Nanobody variants against ribosomal protein uL22

The target is large ribosomal subunit protein uL22: MIQKNKNFATAKAKSIRVSPRKLNLVASFIRNMKVSEALVQLTFSPKRIAKIVKDCLQSAIANAENNLGLDIDRLIITKATVGKSVVMKRIMPRAKGRATRINKFFSNLYITVTEKEDN

The starting binder is a nanobody, numbered sequentially along its chain: EVQLVESGGGLVQPGGSLTLSCAASGSDFSSLPLAWYRQAPGKKRELVAGILSSGVAGYMDSVKGRFTISRDNAKNSVYLQMNSLRAEDTAVYYCTAVPYFPELGERRVYWGQGTLVTVSS

Co-folded model of the target and the binder:
Amino acid sequence: MIQKNKNFATAKAKSIRVSPRKLNLVASFIRNMKVSEALVQLTFSPKRIAKIVKDCLQSAIANAENNLGLDIDRLIITKATVGKSVVMKRIMPRAKGRATRINKFFSNLYITVTEKEDN
Amino acid sequence: EVQLVESGGGLVQPGGSLTLSCAASGSDFSSLPLAWYRQAPGKKRELVAGILSSGVAGYMDSVKGRFTISRDNAKNSVYLQMNSLRAEDTAVYYCTAVPYFPELGERRVYWGQGTLVTVSS
Repeated sequence: MIQKNKNFATAKAKSIRVSPRKLNLVASFIRNMKVSEALVQLTFSPKRIAKIVKDCLQSAIANAENNLGLDIDRLIITKATVGKSVVMKRIMPRAKGRATRINKFFSNLYITVTEKEDN
Repeated sequence: EVQLVESGGGLVQPGGSLTLSCAASGSDFSSLPLAWYRQAPGKKRELVAGILSSGVAGYMDSVKGRFTISRDNAKNSVYLQMNSLRAEDTAVYYCTAVPYFPELGERRVYWGQGTLVTVSS
């Protein structure tokens, strides 16, 4: 029963090089959509980050299908949340023994898909 | 490389129906994501409906339940059945194909020339 009662799956995409605000526009846009609708919208979106969001969504769908046996046709995106991540990727050398710290702001994306009963 | 030709546009009364067709040539159509876009006068081009190679279809909210996208891979064609037409559906409708080229890491968008749909009482 616990596997049957676990009707959701998640995926995470880390270190996405886009502002949290821009990523959240796409995340909020797909929130509460059927996965079929969201896949179409992301496939045809001109935004560069749409492919990254689509890949994360496909990972969540694969987790739902392969690990839990959920019906893809009944999956809805119940969570699409964005976390701000500050990652120090580079130290810029300036002179011997000195370095300038450069902060790159990245975002994390969390997608949950949940199977709902057919109505 | 890929040519898309729309047809089926015309003048129709509100509440009426119309079927748009798009024929493609130049490549294997069956693997491509396909869509219909529209552009009303003074408005931005917007996605109306899309259909993936798997047959998965999606629609903008304002046309859900009224429009149906379908594909016929044997004829290299995509269709948009439009029912319960409204004046705000008046636009030039464009067929698109969006191949992804893994070797190049790129999406490319191919557009047809468009077909005009006018919904007028």

All structures and binding outcomes described here are computational predictions, not measurements.

For binding to the target, Leu52His + Tyr59His is predicted to be strongly detrimental. In CDR2 of the starting binder, Leu52 rests against target Leu39, Val40 and Thr43, while Tyr59 makes a backbone hydrogen bond to target Glu37. The candidate has no reliable bound model. Polar histidine may suit the largely hydrophobic patch poorly, but the two mutations cannot be judged separately.

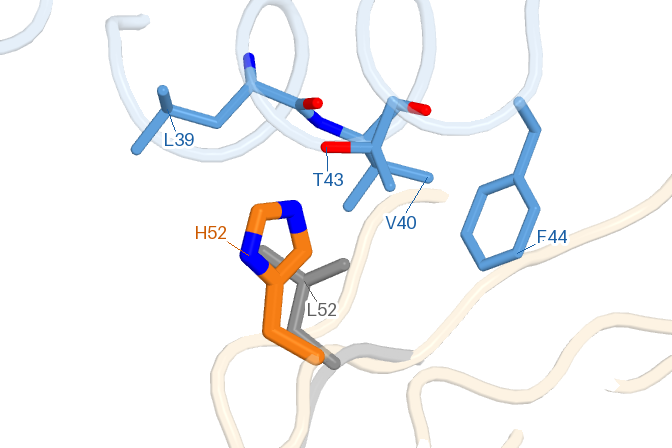
Leu52His near target Leu39, Val40, Thr43 and Phe44, with the old side chain gray, the new one orange and target residues blue. Each close-up shows one of several predicted models, with close polar atoms joined by dashes; the text goes by what most predictions agree on, which may be fewer bonds.

The Gly58Tyr variant is likely to bind the target far less avidly than the running best, still the starting design. Gly58 in CDR2 only grazes target Glu37 and Val40, and with tyrosine there the binder's placement becomes uncertain. Having no side chain may be what lets this position lie close to the target helix.

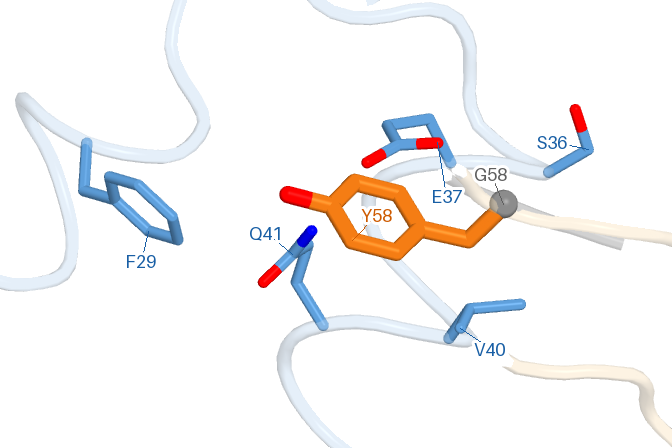
Gly58Tyr laid onto the starting pose, near target Ser36, Glu37, Val40 and Gln41.

The Gly58Thr variant should bind the target less tightly than the running best. Threonine is smaller than tyrosine but branches right next to the backbone, so it could still crowd target Glu37 and Val40. No dependable pose is available to check this.

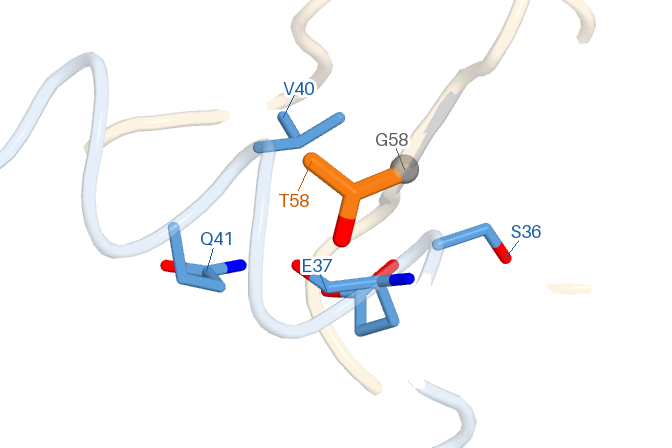
Gly58Thr laid onto the starting pose, beside target Ser36, Glu37, Val40 and Gln41.

The binder bearing Leu52Thr is expected to engage the target less tightly than the running best does. Its contacts are unresolved, but the shorter, more polar threonine probably cannot cover target Leu39, Val40 and Thr43 as leucine does.

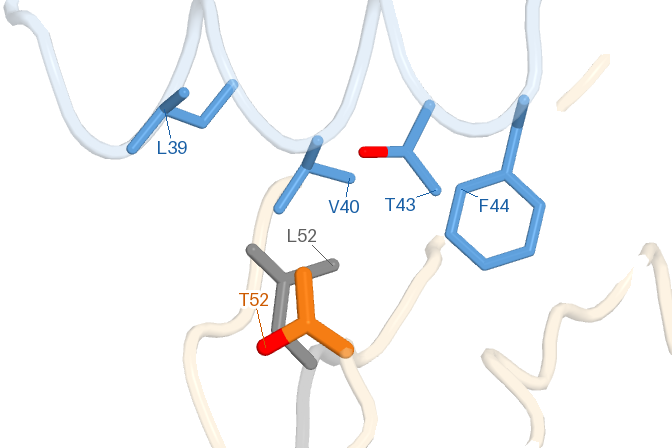
Leu52Thr with target Leu39, Val40, Thr43 and Phe44.

With Gly58Val, predicted binding goes down sharply. Glycine's light touch on target Glu37 and Val40 gives way to a complex that cannot be modelled with confidence. Valine has roughly threonine's shape without the hydroxyl, so the loss with both suggests that the trouble is bulk more than polarity.

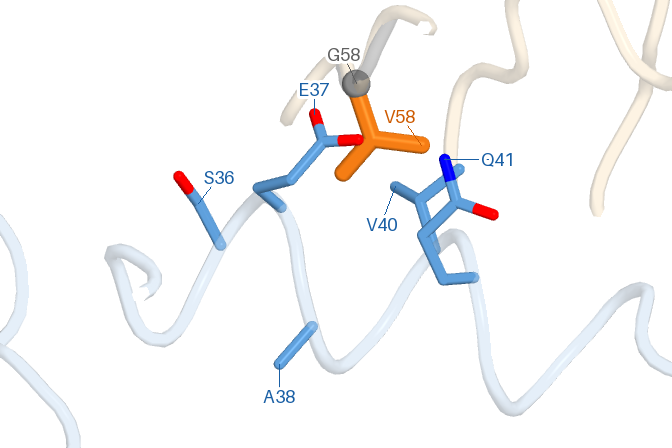
Gly58Val superimposed on the starting pose, near target Ser36, Glu37, Val40 and Gln41.

The Pro33Ile variant, set against the running best, is predicted to be a much weaker binder of the target. Pro33 in CDR1 lies against target Thr43 and Phe44, whereas the isoleucine candidate finds no well-defined position. A larger, branched hydrophobic side chain may fit badly where the compact proline ring sits.

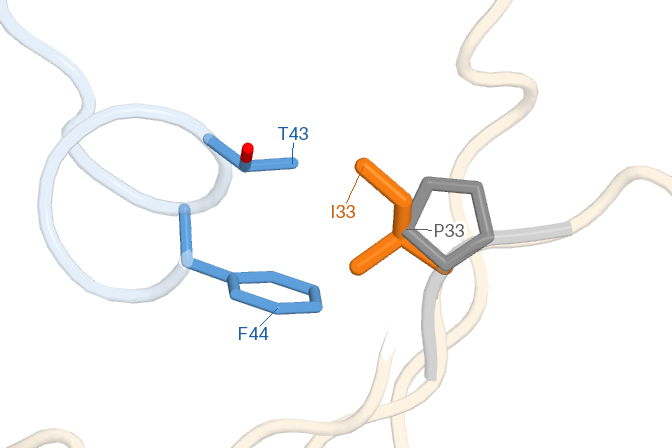
Pro33Ile laid onto the starting pose, next to target Thr43 and Phe44.

For binding to the target, Asp28Thr + Tyr100Phe is computed to be highly detrimental. Asp28 in CDR1 has no consistent contact with the target, while Tyr100 in CDR3 leans on target Lys51. The double mutant's pose is uncertain, and this candidate alone cannot show which mutation is responsible.

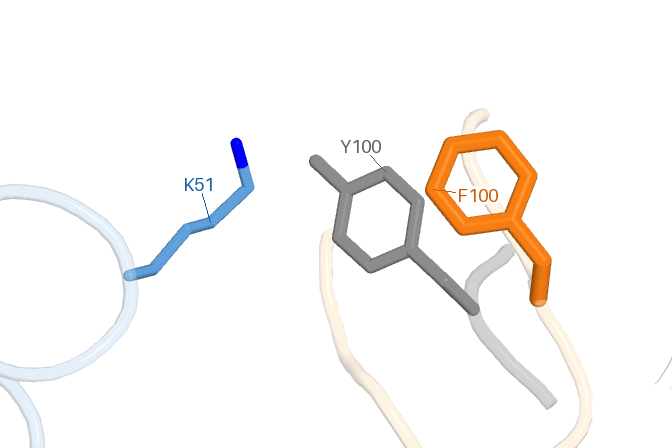
Tyr100Phe from the double mutant, laid onto the starting pose beside target Lys51.

The Gly50Met variant is likely to bind the target much less avidly than the running best. Gly50 in CDR2 sits just within reach of target Val40 and Phe44. Methionine is chemically compatible with those neighbours, yet no convincing complex emerges, perhaps because the gap is too narrow for a long side chain.

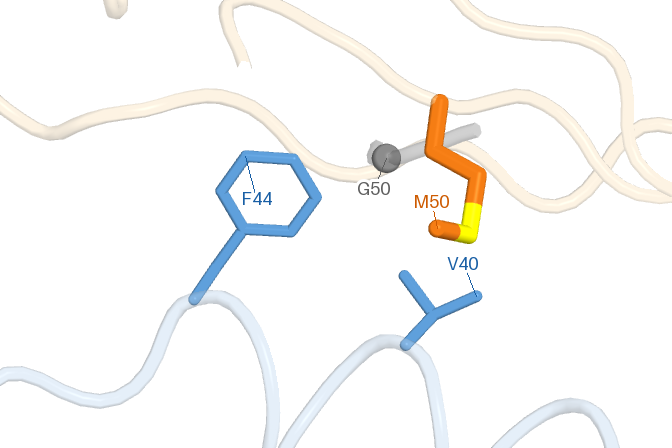
Gly50Met with target Val40 and Phe44.

The Tyr100Phe variant should bind the target less tightly than the running best. The mutation keeps the ring that meets target Lys51 and removes only its hydroxyl, which may suit the polar surroundings of a lysine, although the new pose is too uncertain to tell. The loss is milder than with Asp28Thr + Tyr100Phe, hinting that Asp28Thr adds a cost of its own.

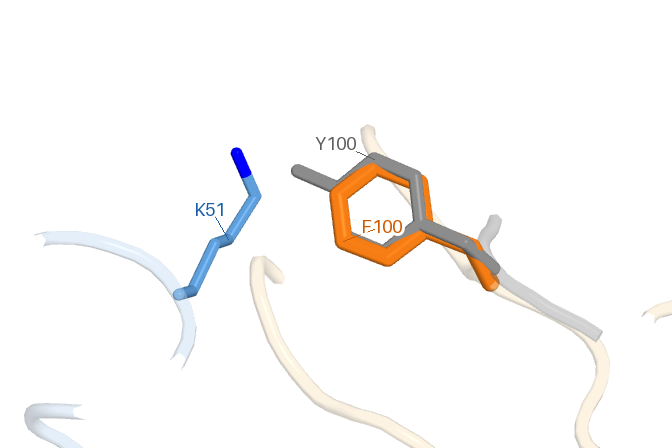
Tyr100Phe alone, laid onto the starting pose beside target Lys51.

The binder bearing Pro33Asp is predicted to engage the target more tightly than the running best does. Asp33 keeps proline's contact with target Thr43 but not that with Phe44. Elsewhere, binder framework Lys64 gains a salt bridge to target Glu37, while binder Asp61 comes near that same negative charge. The gain may reflect a small shift in how the binder sits, or an acid's attraction to nearby target Lys54, though no such bond appears in this model. Pro33Asp is carried forward as the running best.

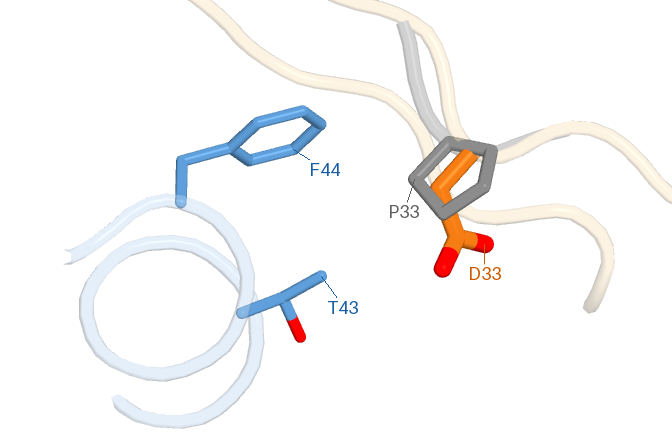
Pro33Asp with target Thr43 and Phe44.

With Gly58Ala added, predicted binding stays about where it is. The new methyl group settles against target Glu37 and Val40, which glycine only brushes. Binder Asp33 gains a salt bridge to target Lys54, and binder Arg107 a hydrogen bond to the backbone of target Phe44, but the bridge from binder Lys64 to target Glu37 is lost. These changes may cancel out, and the mutation is not kept.

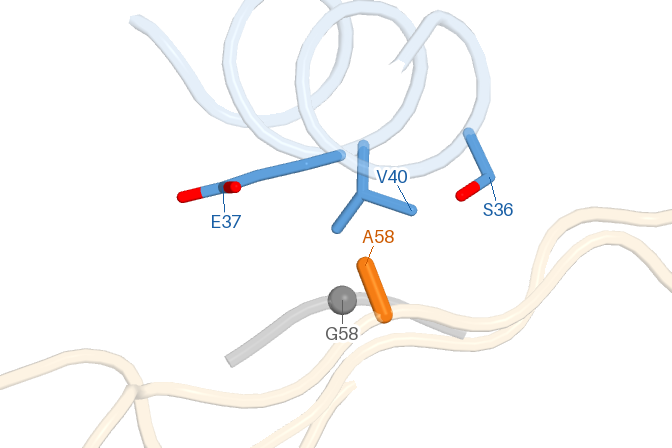
Gly58Ala with target Ser36, Glu37 and Val40.

The Gly58Tyr variant, set against the running best that now carries Asp33, is a weaker binder in the prediction. Here the tyrosine does make close contact with target Glu37 and Val40, and binder framework Leu47 meets target Gln41. However, target Glu37 loses both its salt bridge with binder Lys64 and its unfavorable closeness to binder Asp61. The ring plausibly displaces this part of the interface at a cost that the extra packing does not repay, and Gly58 stays.

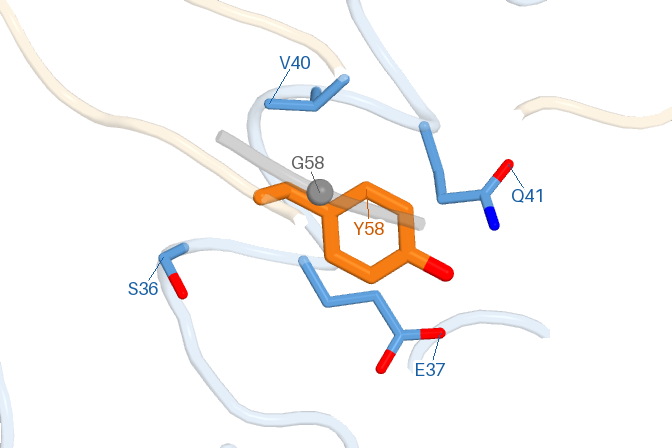
Gly58Tyr with target Ser36, Glu37, Val40 and Gln41.

For binding to the target, Ala35Val + Tyr59Val is expected to be severely detrimental. Ala35 in CDR1 sits against target Phe44, and binder Tyr59 by now only skims target Glu37 and Gln41. The candidate cannot be placed reliably. Valine at 35 could crowd the phenylalanine, or losing the tyrosine could unsettle CDR2, and neither mutation is tested alone.

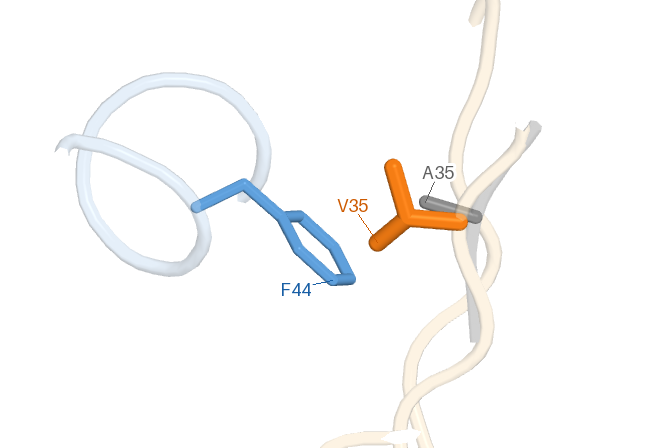
Ala35Val laid onto the earlier design's pose, beside target Phe44.

The Val109Gln variant is likely to bind the target more avidly than the running best. Val109 in CDR3 makes no lasting target contact, and glutamine only just reaches target Phe44. More changes around it: binder Asp33 and Thr96 now press on Phe44, and binder Leu47 on target Gln41. The benefit therefore seems largely indirect, through a closer fit around the aromatic ring. Val109Gln joins Pro33Asp in the running best.

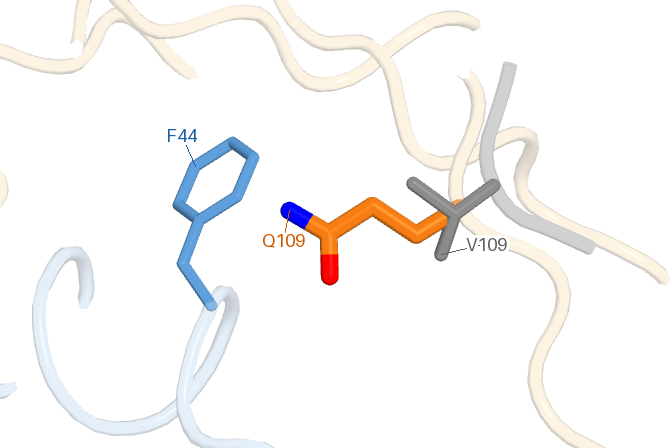
Val109Gln with target Phe44.

The Asp33Arg variant should bind the target far less tightly than the running best. Arginine keeps the contact with target Thr43, loses that with Phe44, and brings a positive charge close to target Lys54. Repulsion and poorer packing are the probable causes, consistent with a short, acidic side chain suiting this position.

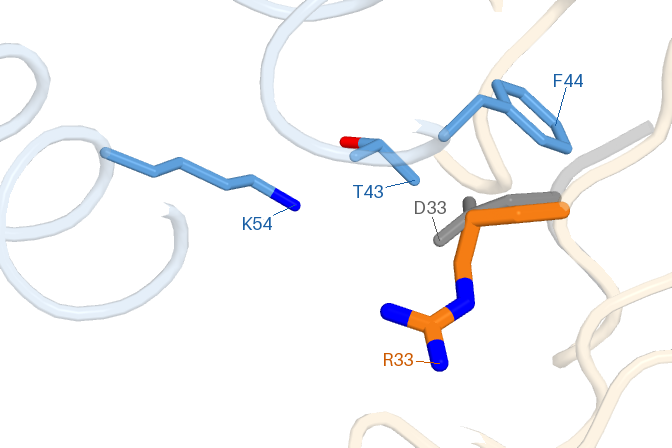
Asp33Arg with target Thr43, Phe44 and Lys54.

The binder bearing Asp33Ile + Leu52Gln is modelled as engaging the target much less tightly than the running best does. It gives up both the aspartate on target Thr43 and Phe44 and the leucine on target Leu39, Val40 and Thr43, and no trustworthy pose remains. Either mutation could be costly, given the earlier losses with isoleucine at 33 and a polar residue at 52.

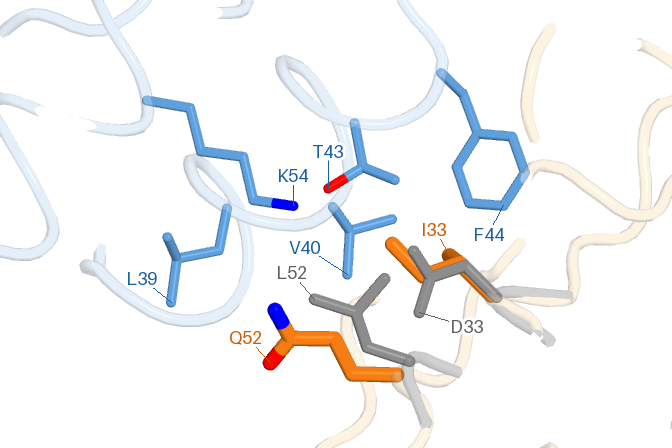
Asp33Ile + Leu52Gln laid onto the earlier design's pose, with target Leu39, Val40, Thr43, Phe44 and Lys54.

With Ala57Thr + Pro99Glu, predicted binding goes up. In CDR2, Ala57 lightly touches target Ser36 and Val40, and threonine adds an equally faint contact with Glu37. Position 99 in CDR3 has no persistent target contact before or after. Neighbouring Tyr100, however, regains the packing against target Lys51 seen in the starting design. Removing proline might let the loop adjust, but the contacts do not establish which mutation helps. Both are carried forward.

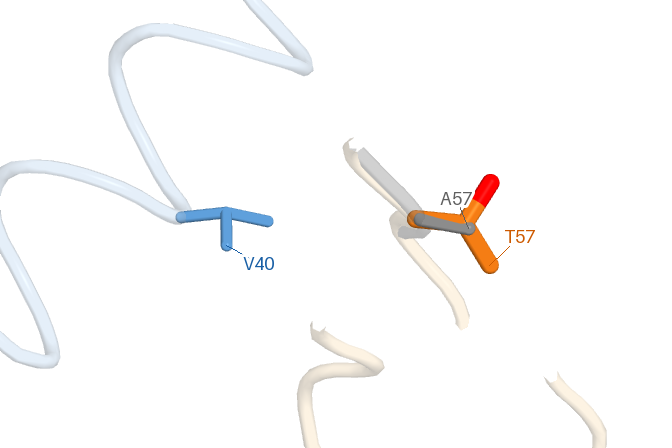
Ala57Thr with target Val40.

The best design overall carries Pro33Asp + Ala57Thr + Pro99Glu + Val109Gln, has a confidently modelled interface, and is predicted to bind far better than the start: EVQLVESGGGLVQPGGSLTLSCAASGSDFSSLDLAWYRQAPGKKRELVAGILSSGVTGYMDSVKGRFTISRDNAKNSVYLQMNSLRAEDTAVYYCTAVEYFPELGERRQYWGQGTLVTVSS

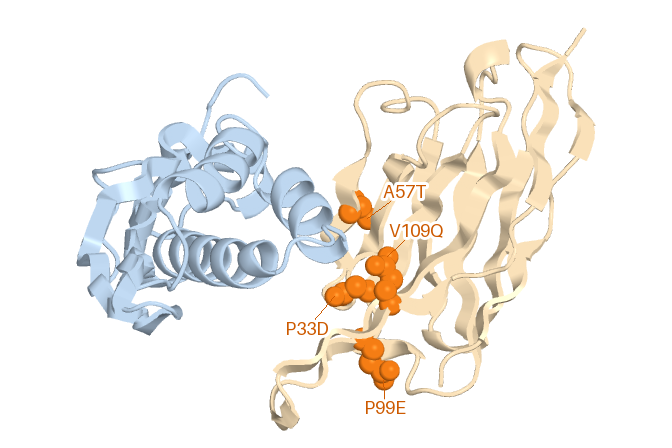
The whole final complex, with the target pale blue, the binder pale orange and the side chains that differ from the start as orange spheres.

The predictions favor a binder that covers the target's helical stretch from Ser36 to Phe44 and fits closely around Phe44. Binder Asp33, Ala35, Tyr37, Thr96 and Val98 surround that ring, and glutamine is preferred to valine nearby at 109. Hydrophobic side chains cover the rest, with binder Leu52 on target Leu39, Val40 and Thr43, binder Val56 on target Ser36 and Leu39, and binder Leu47 on target Gln41.

Around this core, the predictions favor matching charge and polarity. Binder position 33, near target Lys54, does best with aspartate, and position 100, against target Lys51, does better with tyrosine than phenylalanine. Binder Lys64 pairs with target Glu37 despite the nearby binder Asp61, and binder Arg107 hydrogen bonds to the backbone of target Thr43. Binder Thr57 and Glu99 are supported only as a pair.

On the binder, the predictions favor keeping glycine at 50 and glycine or alanine at 58, and avoiding bulk at either site, polar replacements for Leu52, and arginine or isoleucine at 33.